# Designing a minibinder against KhpA

The target is the RNA-binding protein KhpA from Atribacterota, or possibly one domain of it.

Target sequence: MLKEIVEYLLKMVIDCPDSLIINEIAKENLIKLEISADPSDIGKIIGRNGRLIKAIRTIASAVNRKGKDRTIIEIKETKNQESSFS

Starting minibinder: NGINWDEKAEKFYKELKKEYKPDDEIVELAFKIFGSNYDEVKDLMGEKYAREIALEFEEGSEEFEKAQKILLKRMKKLLQKLFKLIAEALKN

The structures here are computed, and every effect on binding comes from a calculation on the modelled interface, with nothing measured in the lab.

## The target's R48 loop and Y8 helix

What do E40D and L82F do to the starting binder, our first template? They lower its predicted affinity. E40, on binder helix 2, forms salt bridges with the target's R48 and R51, hydrogen-bonds to the R48 backbone and rests against G47. L82, on helix 3, touches the target's Y8 and L9. Aspartate may be too short and phenylalanine too bulky, but the mutant has no reliable docking position, so its contacts are unknown.

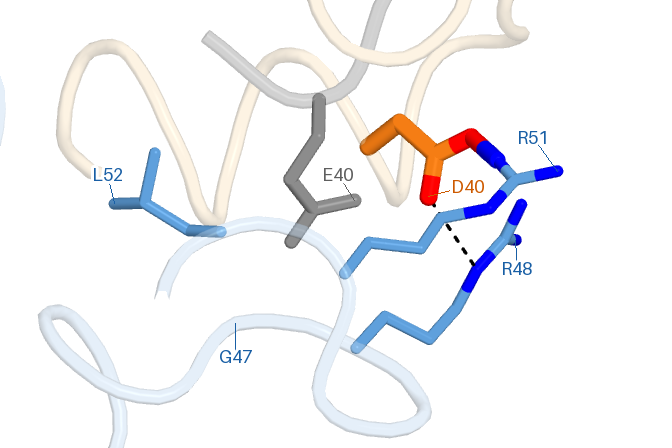
E40D near the target's G47, R48 and R51, with the old side chain gray, the new one orange and target residues blue. Each close-up shows one of several predicted models, with close polar atoms joined by dashes; the text counts only contacts that most of the models share.

And if E40D is paired with K81R? Predicted affinity is again lower than the template's. The binder's K81 lies against the target's Y8, a contact arginine could in principle make too. Both mutations preserve charge, yet the model cannot place this mutant with confidence.

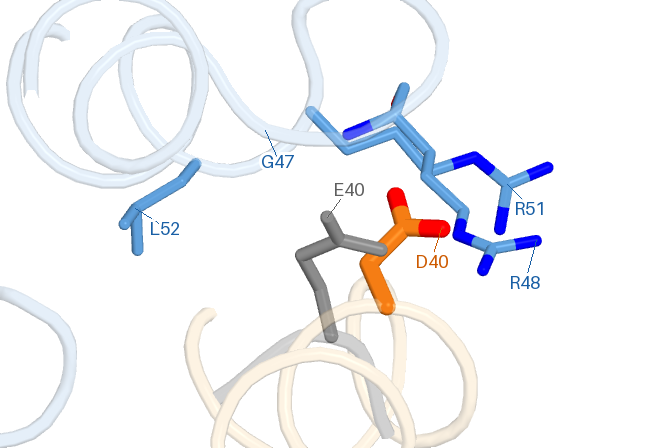
E40D beside the target's G47, R48, R51 and L52.

How does K81R fare alongside L44F? This pair also has lower predicted affinity. The binder's L44 makes a hydrophobic contact with the target's V13, and a rigid aromatic ring may fit there less easily than leucine. With no dependable structure, crowding is only a guess.

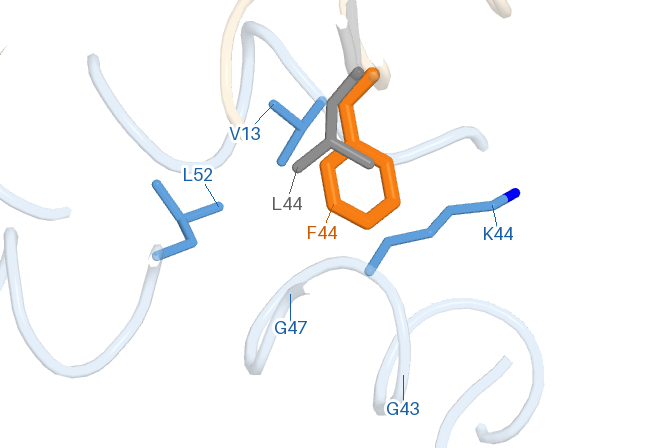
L44F with the target's V13, K44, G47 and L52.

What happens with L78H and L85F, both on helix 3? Affinity is predicted to fall. Both leucines touch the target's Y8, and L78 also meets M12. Histidine brings polarity to a greasy patch, while phenylalanine adds bulk. Either could disturb the fit, and the mutant's placement is too uncertain to say which.

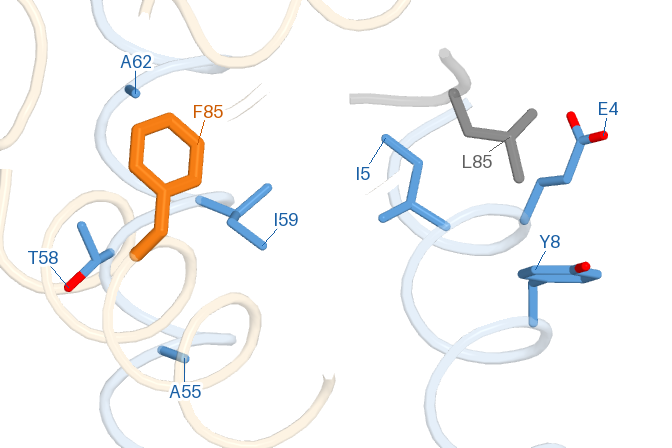
L85F overlaid on the template's pose, near the target's E4, I5 and Y8.

Does L44F behave differently with K91V as its partner? No, predicted affinity is lower, and no clear binding arrangement emerges. The binder's K91 only grazes the target's K66, so it has little contact to lose. That casts suspicion on the ring replacing L44 beside the target's V13, although valine's poor helix propensity could also matter.

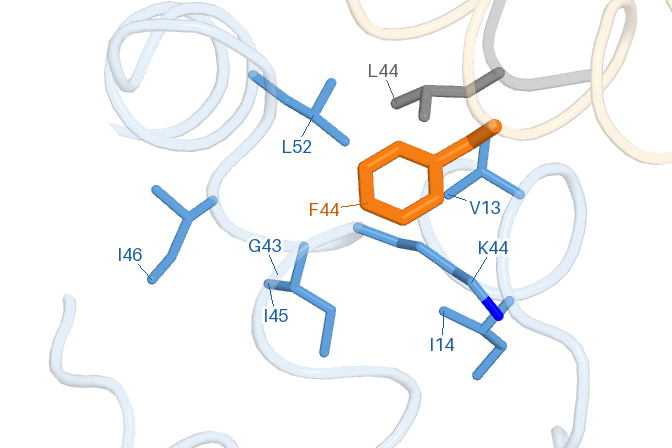
L44F superimposed on the template's pose, with the target's V13, I14, K44 and L52.

What about I33L with E40D? The calculation gives lower affinity and no trustworthy complex. I33, on binder helix 2, sits against the target's I59, and leucine offers the same volume in another shape. E40D has now accompanied a drop with several different partners, suggesting that the target's arginines suit glutamate's longer reach.

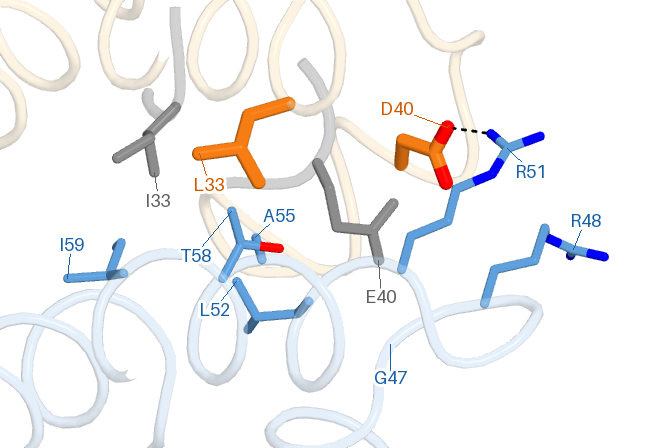
E40D and I33L, with the target's R48, R51, A55 and I59.

## Hydrophobic contacts with the target's N-terminal helix

What comes of L85V and A89L? Modelled affinity goes down. The binder's L85 covers the target's Y8, while A89, a turn further on, touches M1. Shrinking one and enlarging the other reshapes the face of helix 3, perhaps leaving a gap next to a bump. The model offers no firm pose in which to check.

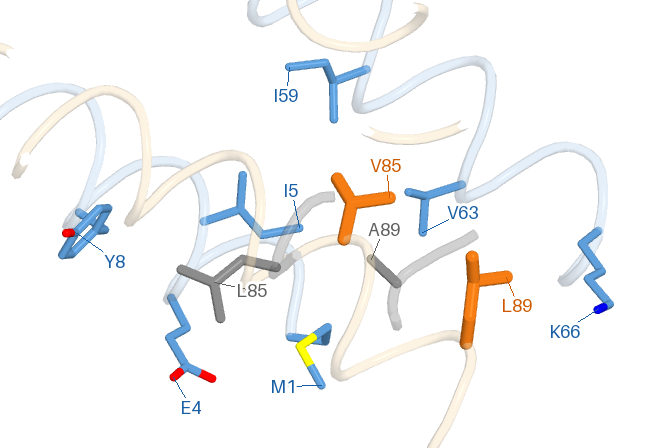
L85V and A89L placed on the template's pose, near the target's M1, I5, Y8 and V63.

How do I33M and L85D compare with the template? Their predicted affinity is lower, and the docking is unresolved. Methionine keeps a nonpolar group at the position facing the target's I59. Aspartate is the more drastic change, putting a charge where leucine covered the target's Y8, and shielding a charge from water is usually costly.

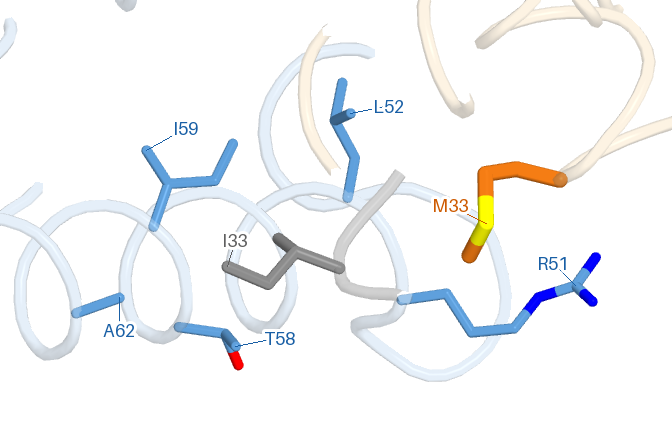
I33M overlaid on the template's pose, with the target's T58, I59 and A62.

What if L82F comes with K91E? Predicted affinity drops. Glutamate might be expected to suit the target's K66, which K91 scarcely reaches, but any benefit is invisible here. Phenylalanine may crowd the spot where L82 meets the target's Y8 and L9, though the mutant yields no convincing structure to show it.

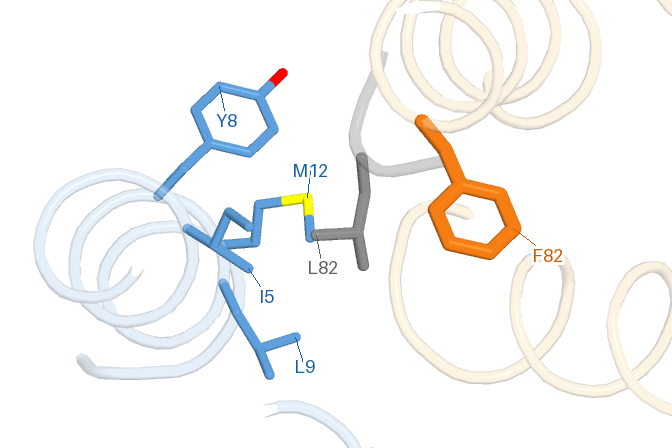
L82F set onto the template's pose, among the target's I5, Y8, L9 and M12.

And L82F together with L44D? Once more the predicted affinity is lower, with the binder's position uncertain. Aspartate replaces the leucine touching the target's V13 with a short, charged group, so hydrophobic contacts on both helices change at once. L82F has lost ground with every partner, but never appears alone.

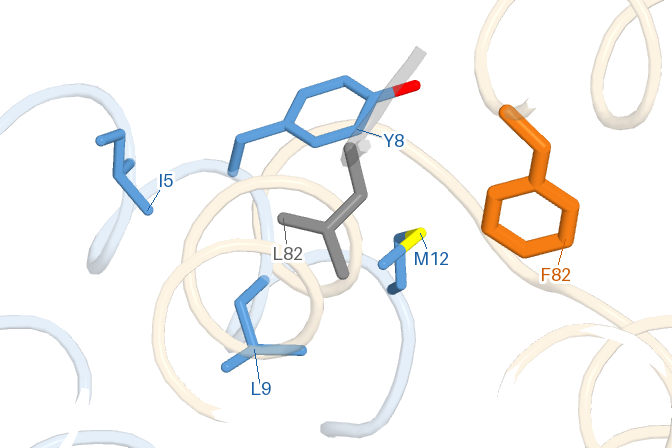
L82F superimposed on the template's pose, beside the target's Y8, L9 and M12.

## The polar residues of binder helix 2

What is the effect of E40D with K48M? Computed affinity is lower, without a credible pose. The binder's K48 lies against the target's I14 and hydrogen-bonds to the backbone at K11 and I14, where a target helix ends. Methionine has a similar length but cannot donate those bonds, and E40D shortens the partner of the target's arginines as well.

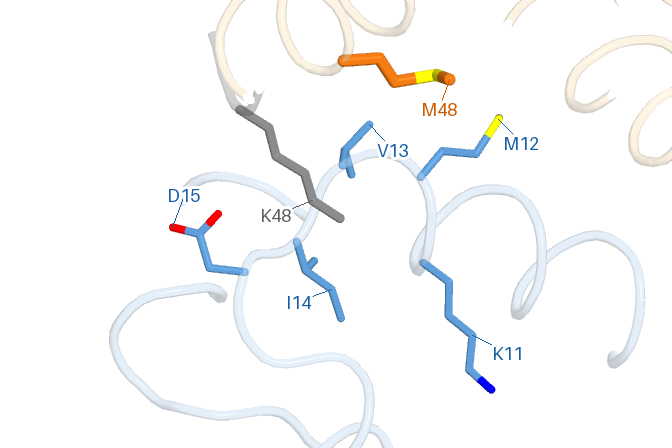
K48M overlaid on the template's pose, near the target's K11, I14 and D15.

What do the aromatic substitutions E40F and R51Y bring? They bring lower predicted affinity and an ill-defined complex. Phenylalanine cannot reproduce E40's salt bridges to the target's arginines. The binder's own R51 pairs with the target's D15 while sitting near the like-charged K44, so tyrosine gives up an attraction along with a possible repulsion.

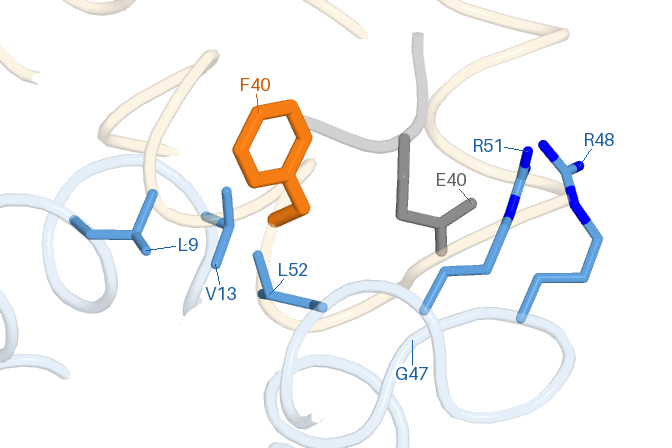
E40F placed on the template's pose, with the target's G47, R48, R51 and L52.

How does the binder respond to N37I and Y38F? Predicted affinity is much higher, and this mutant becomes the template. The binder's N37 touched the target's A55, and isoleucine keeps that contact while also reaching L52. Position 38 has no consistent target contact before or after. Further away, the binder's L90 gains a backbone hydrogen bond to the target's R65.

Replacing a polar amide with a hydrocarbon plausibly suits the nonpolar surface of L52 and A55. Still, F38 could help through the binder's own fold, so the credit belongs to the pair.

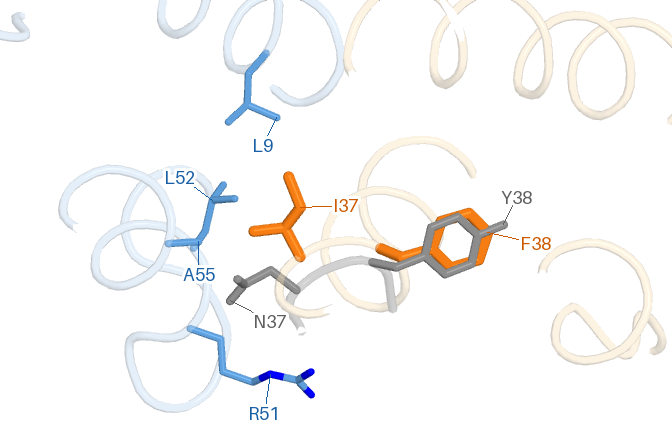
N37I and Y38F, with the target's L9, R51, L52 and A55.

## The patches around the target's Y8 and V63

What do L82V and L90F do to this new template? Predicted affinity falls sharply, and the model no longer settles on a pose. The binder's L82 contacts the target's Y8, L9 and M12, while L90 nestles against A62 and V63. Valine may leave a hollow, and phenylalanine may not fit. Both smaller and larger residues at 82 have now accompanied losses, hinting that leucine is about the size this site accepts.

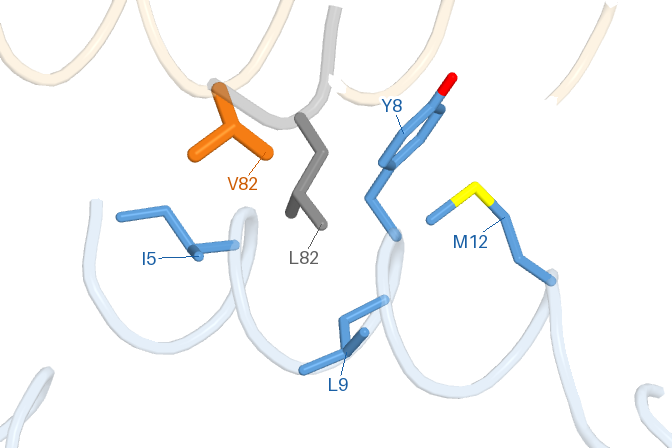
L82V overlaid on the template's pose, among the target's I5, Y8, L9 and M12.

What about A89I and L90K, near the binder's C-terminus? Predicted affinity is far lower. Position 89 goes from touching the target's M1 and V63 to touching V63 and R65. K90 makes no lasting contact, giving up leucine's packing on A62 and V63 and the backbone bond to R65.

The changes spread, too. The binder's E40 and D43 lose their salt bridges to the target's R48, and the binder's K48 loses its bond to K11. New contacts from the binder's E40, R74 and K77, to the target's R51, M12 and Y8 respectively, do not compensate. The pattern suggests that altering this hydrophobic corner shifts the whole binder.

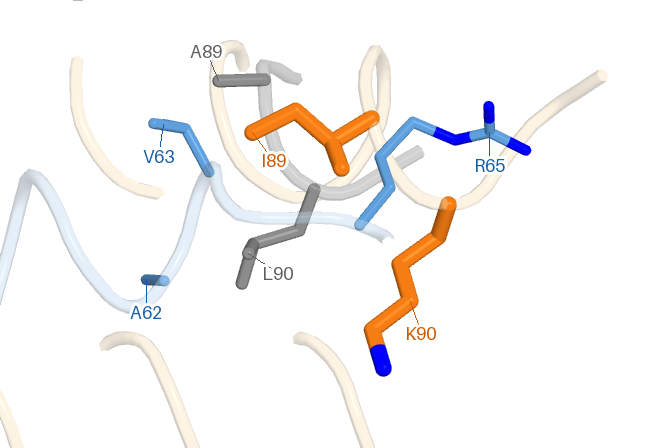
A89I and L90K by the target's A62, V63 and R65, with the old binder laid onto the new pose.

How do M45E and K81W turn out? Modelled affinity drops steeply, leaving no reliable structure. The binder's M45 lies against the target's M12, a nonpolar pairing that glutamate would replace with a charge beside a greasy side chain. Tryptophan at 81 could in principle stack on the target's Y8, but it needs much more room than lysine.

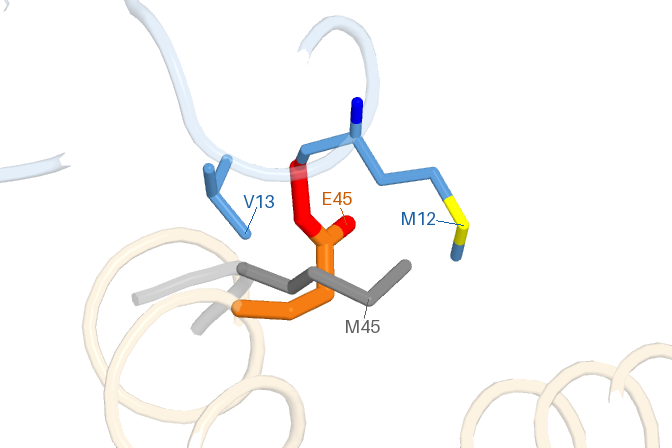
M45E next to the target's M12 and V13.

What follows from K84R and L85M? Predicted affinity is higher, and both mutations join the template. L85 touched only the target's Y8, whereas M85 spreads across E4, I5 and Y8, and the binder's I86 picks up a contact with I5. Neither lysine nor arginine at 84 steadily engages the target.

Methionine is the likelier contributor, though the pair is not separated. Its long, flexible, unbranched chain may follow the target's helix in a way that phenylalanine, valine and aspartate, each tried in a mutant with lower predicted affinity, cannot.

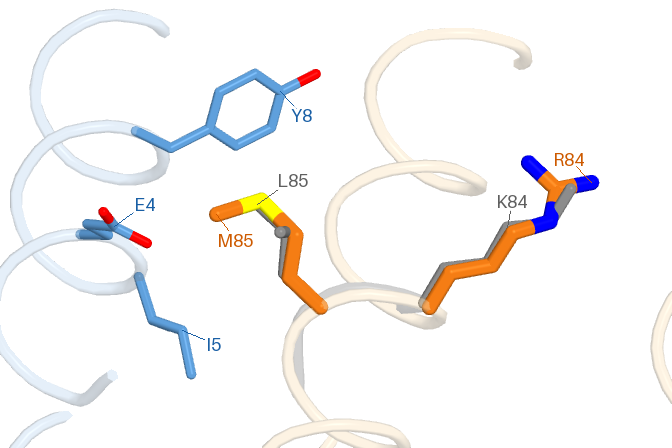
L85M and K84R, with the target's E4, I5 and Y8.

## The target's R48 and R65 loops

What changes with L29Q and E40Q? Predicted affinity is lower than the template's. The binder's L29 rested on the target's R65, while Q29 only brushes A62. Q40 retains the hydrogen bond to the target's R48 backbone and lies against G47 and R48, but loses the R48 salt bridge and the contact with the target's R51.

Elsewhere, the binder's I33 reaches the target's T58, I37 touches L52, a contact that comes and goes between models, and I86 trades I5 for I59. These adjustments apparently fail to offset the missing charge at 40, the lost packing at 29, or both.

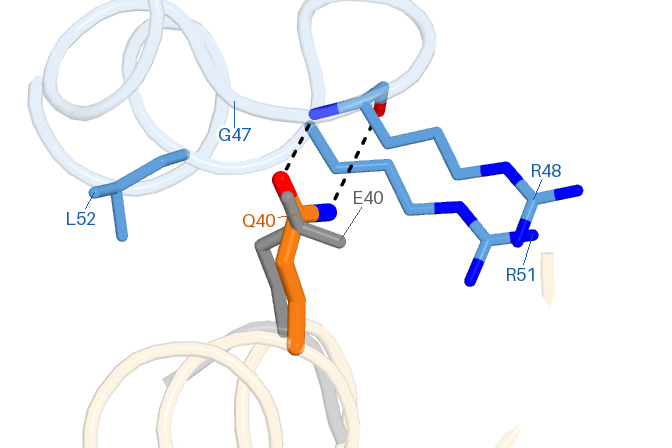
E40Q among the target's G47, R48, R51 and L52.

And what of E40K with L90G? Affinity is predicted to be much lower, and the binder has no well-defined position. Lysine puts a positive charge where glutamate met the target's R48 and R51. Glycine removes the side chain lying on the target's A62 and V63 and may loosen the helix end that bonds to R65. Widely separated parts of the interface are probably disturbed together.

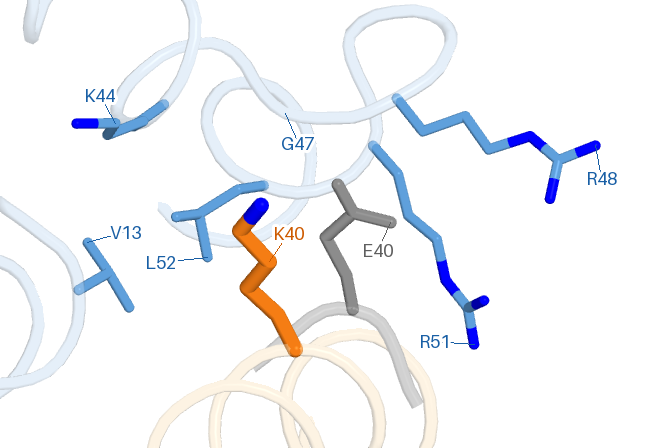
E40K with the target's K44, G47, R48 and R51.

## The whole interface

The best design carries N37I, Y38F, K84R and L85M. Its predicted affinity is far higher than the starting binder's, and its interface is modelled with confidence.

Best design: NGINWDEKAEKFYKELKKEYKPDDEIVELAFKIFGSIFDEVKDLMGEKYAREIALEFEEGSEEFEKAQKILLKRMKKLLQKLFRMIAEALKN

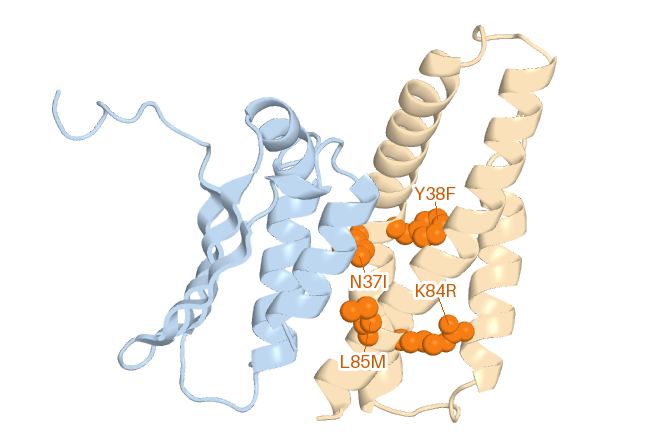
The final complex, with the target pale blue, the binder pale orange and side chains that differ from the start as orange spheres.

What does KhpA want from a binder? The predictions favor a hydrophobic face built from helices 2 and 3, with mostly medium-sized, nonaromatic side chains. On helix 2, the binder's I33, I37, V41, L44 and M45 meet the target's I59, A55, L9, V13 and M12 respectively, and L29 rests on R65. On helix 3, L78, K81, L82, M85 and I86 cover the target's helix from E4 to M12, while A89 and L90 close over the patch at A62 and V63. The gains come with isoleucine at 37 and methionine at 85, accompanied by F38 and R84, which make no consistent target contact.

Around that face, the predictions favor keeping the polar partners: the binder's E40 and D43 for the target's R48, the binder's K48 for the backbone at K11 and I14, and the binder's R51 for D15. Every replacement of E40, whether shorter, neutral, aromatic or positive, comes with lower predicted affinity.

They disfavor charges at binder positions 44, 45, 85 and 90, aromatic rings at 44, 81, 82, 85 and 90, larger residues at 89, and trimming the side chains at 82, 85 or 90. Because every mutant changes a pair of residues, these preferences are firmest where a pattern repeats with different partners, as it does at 40, 44, 82 and 90.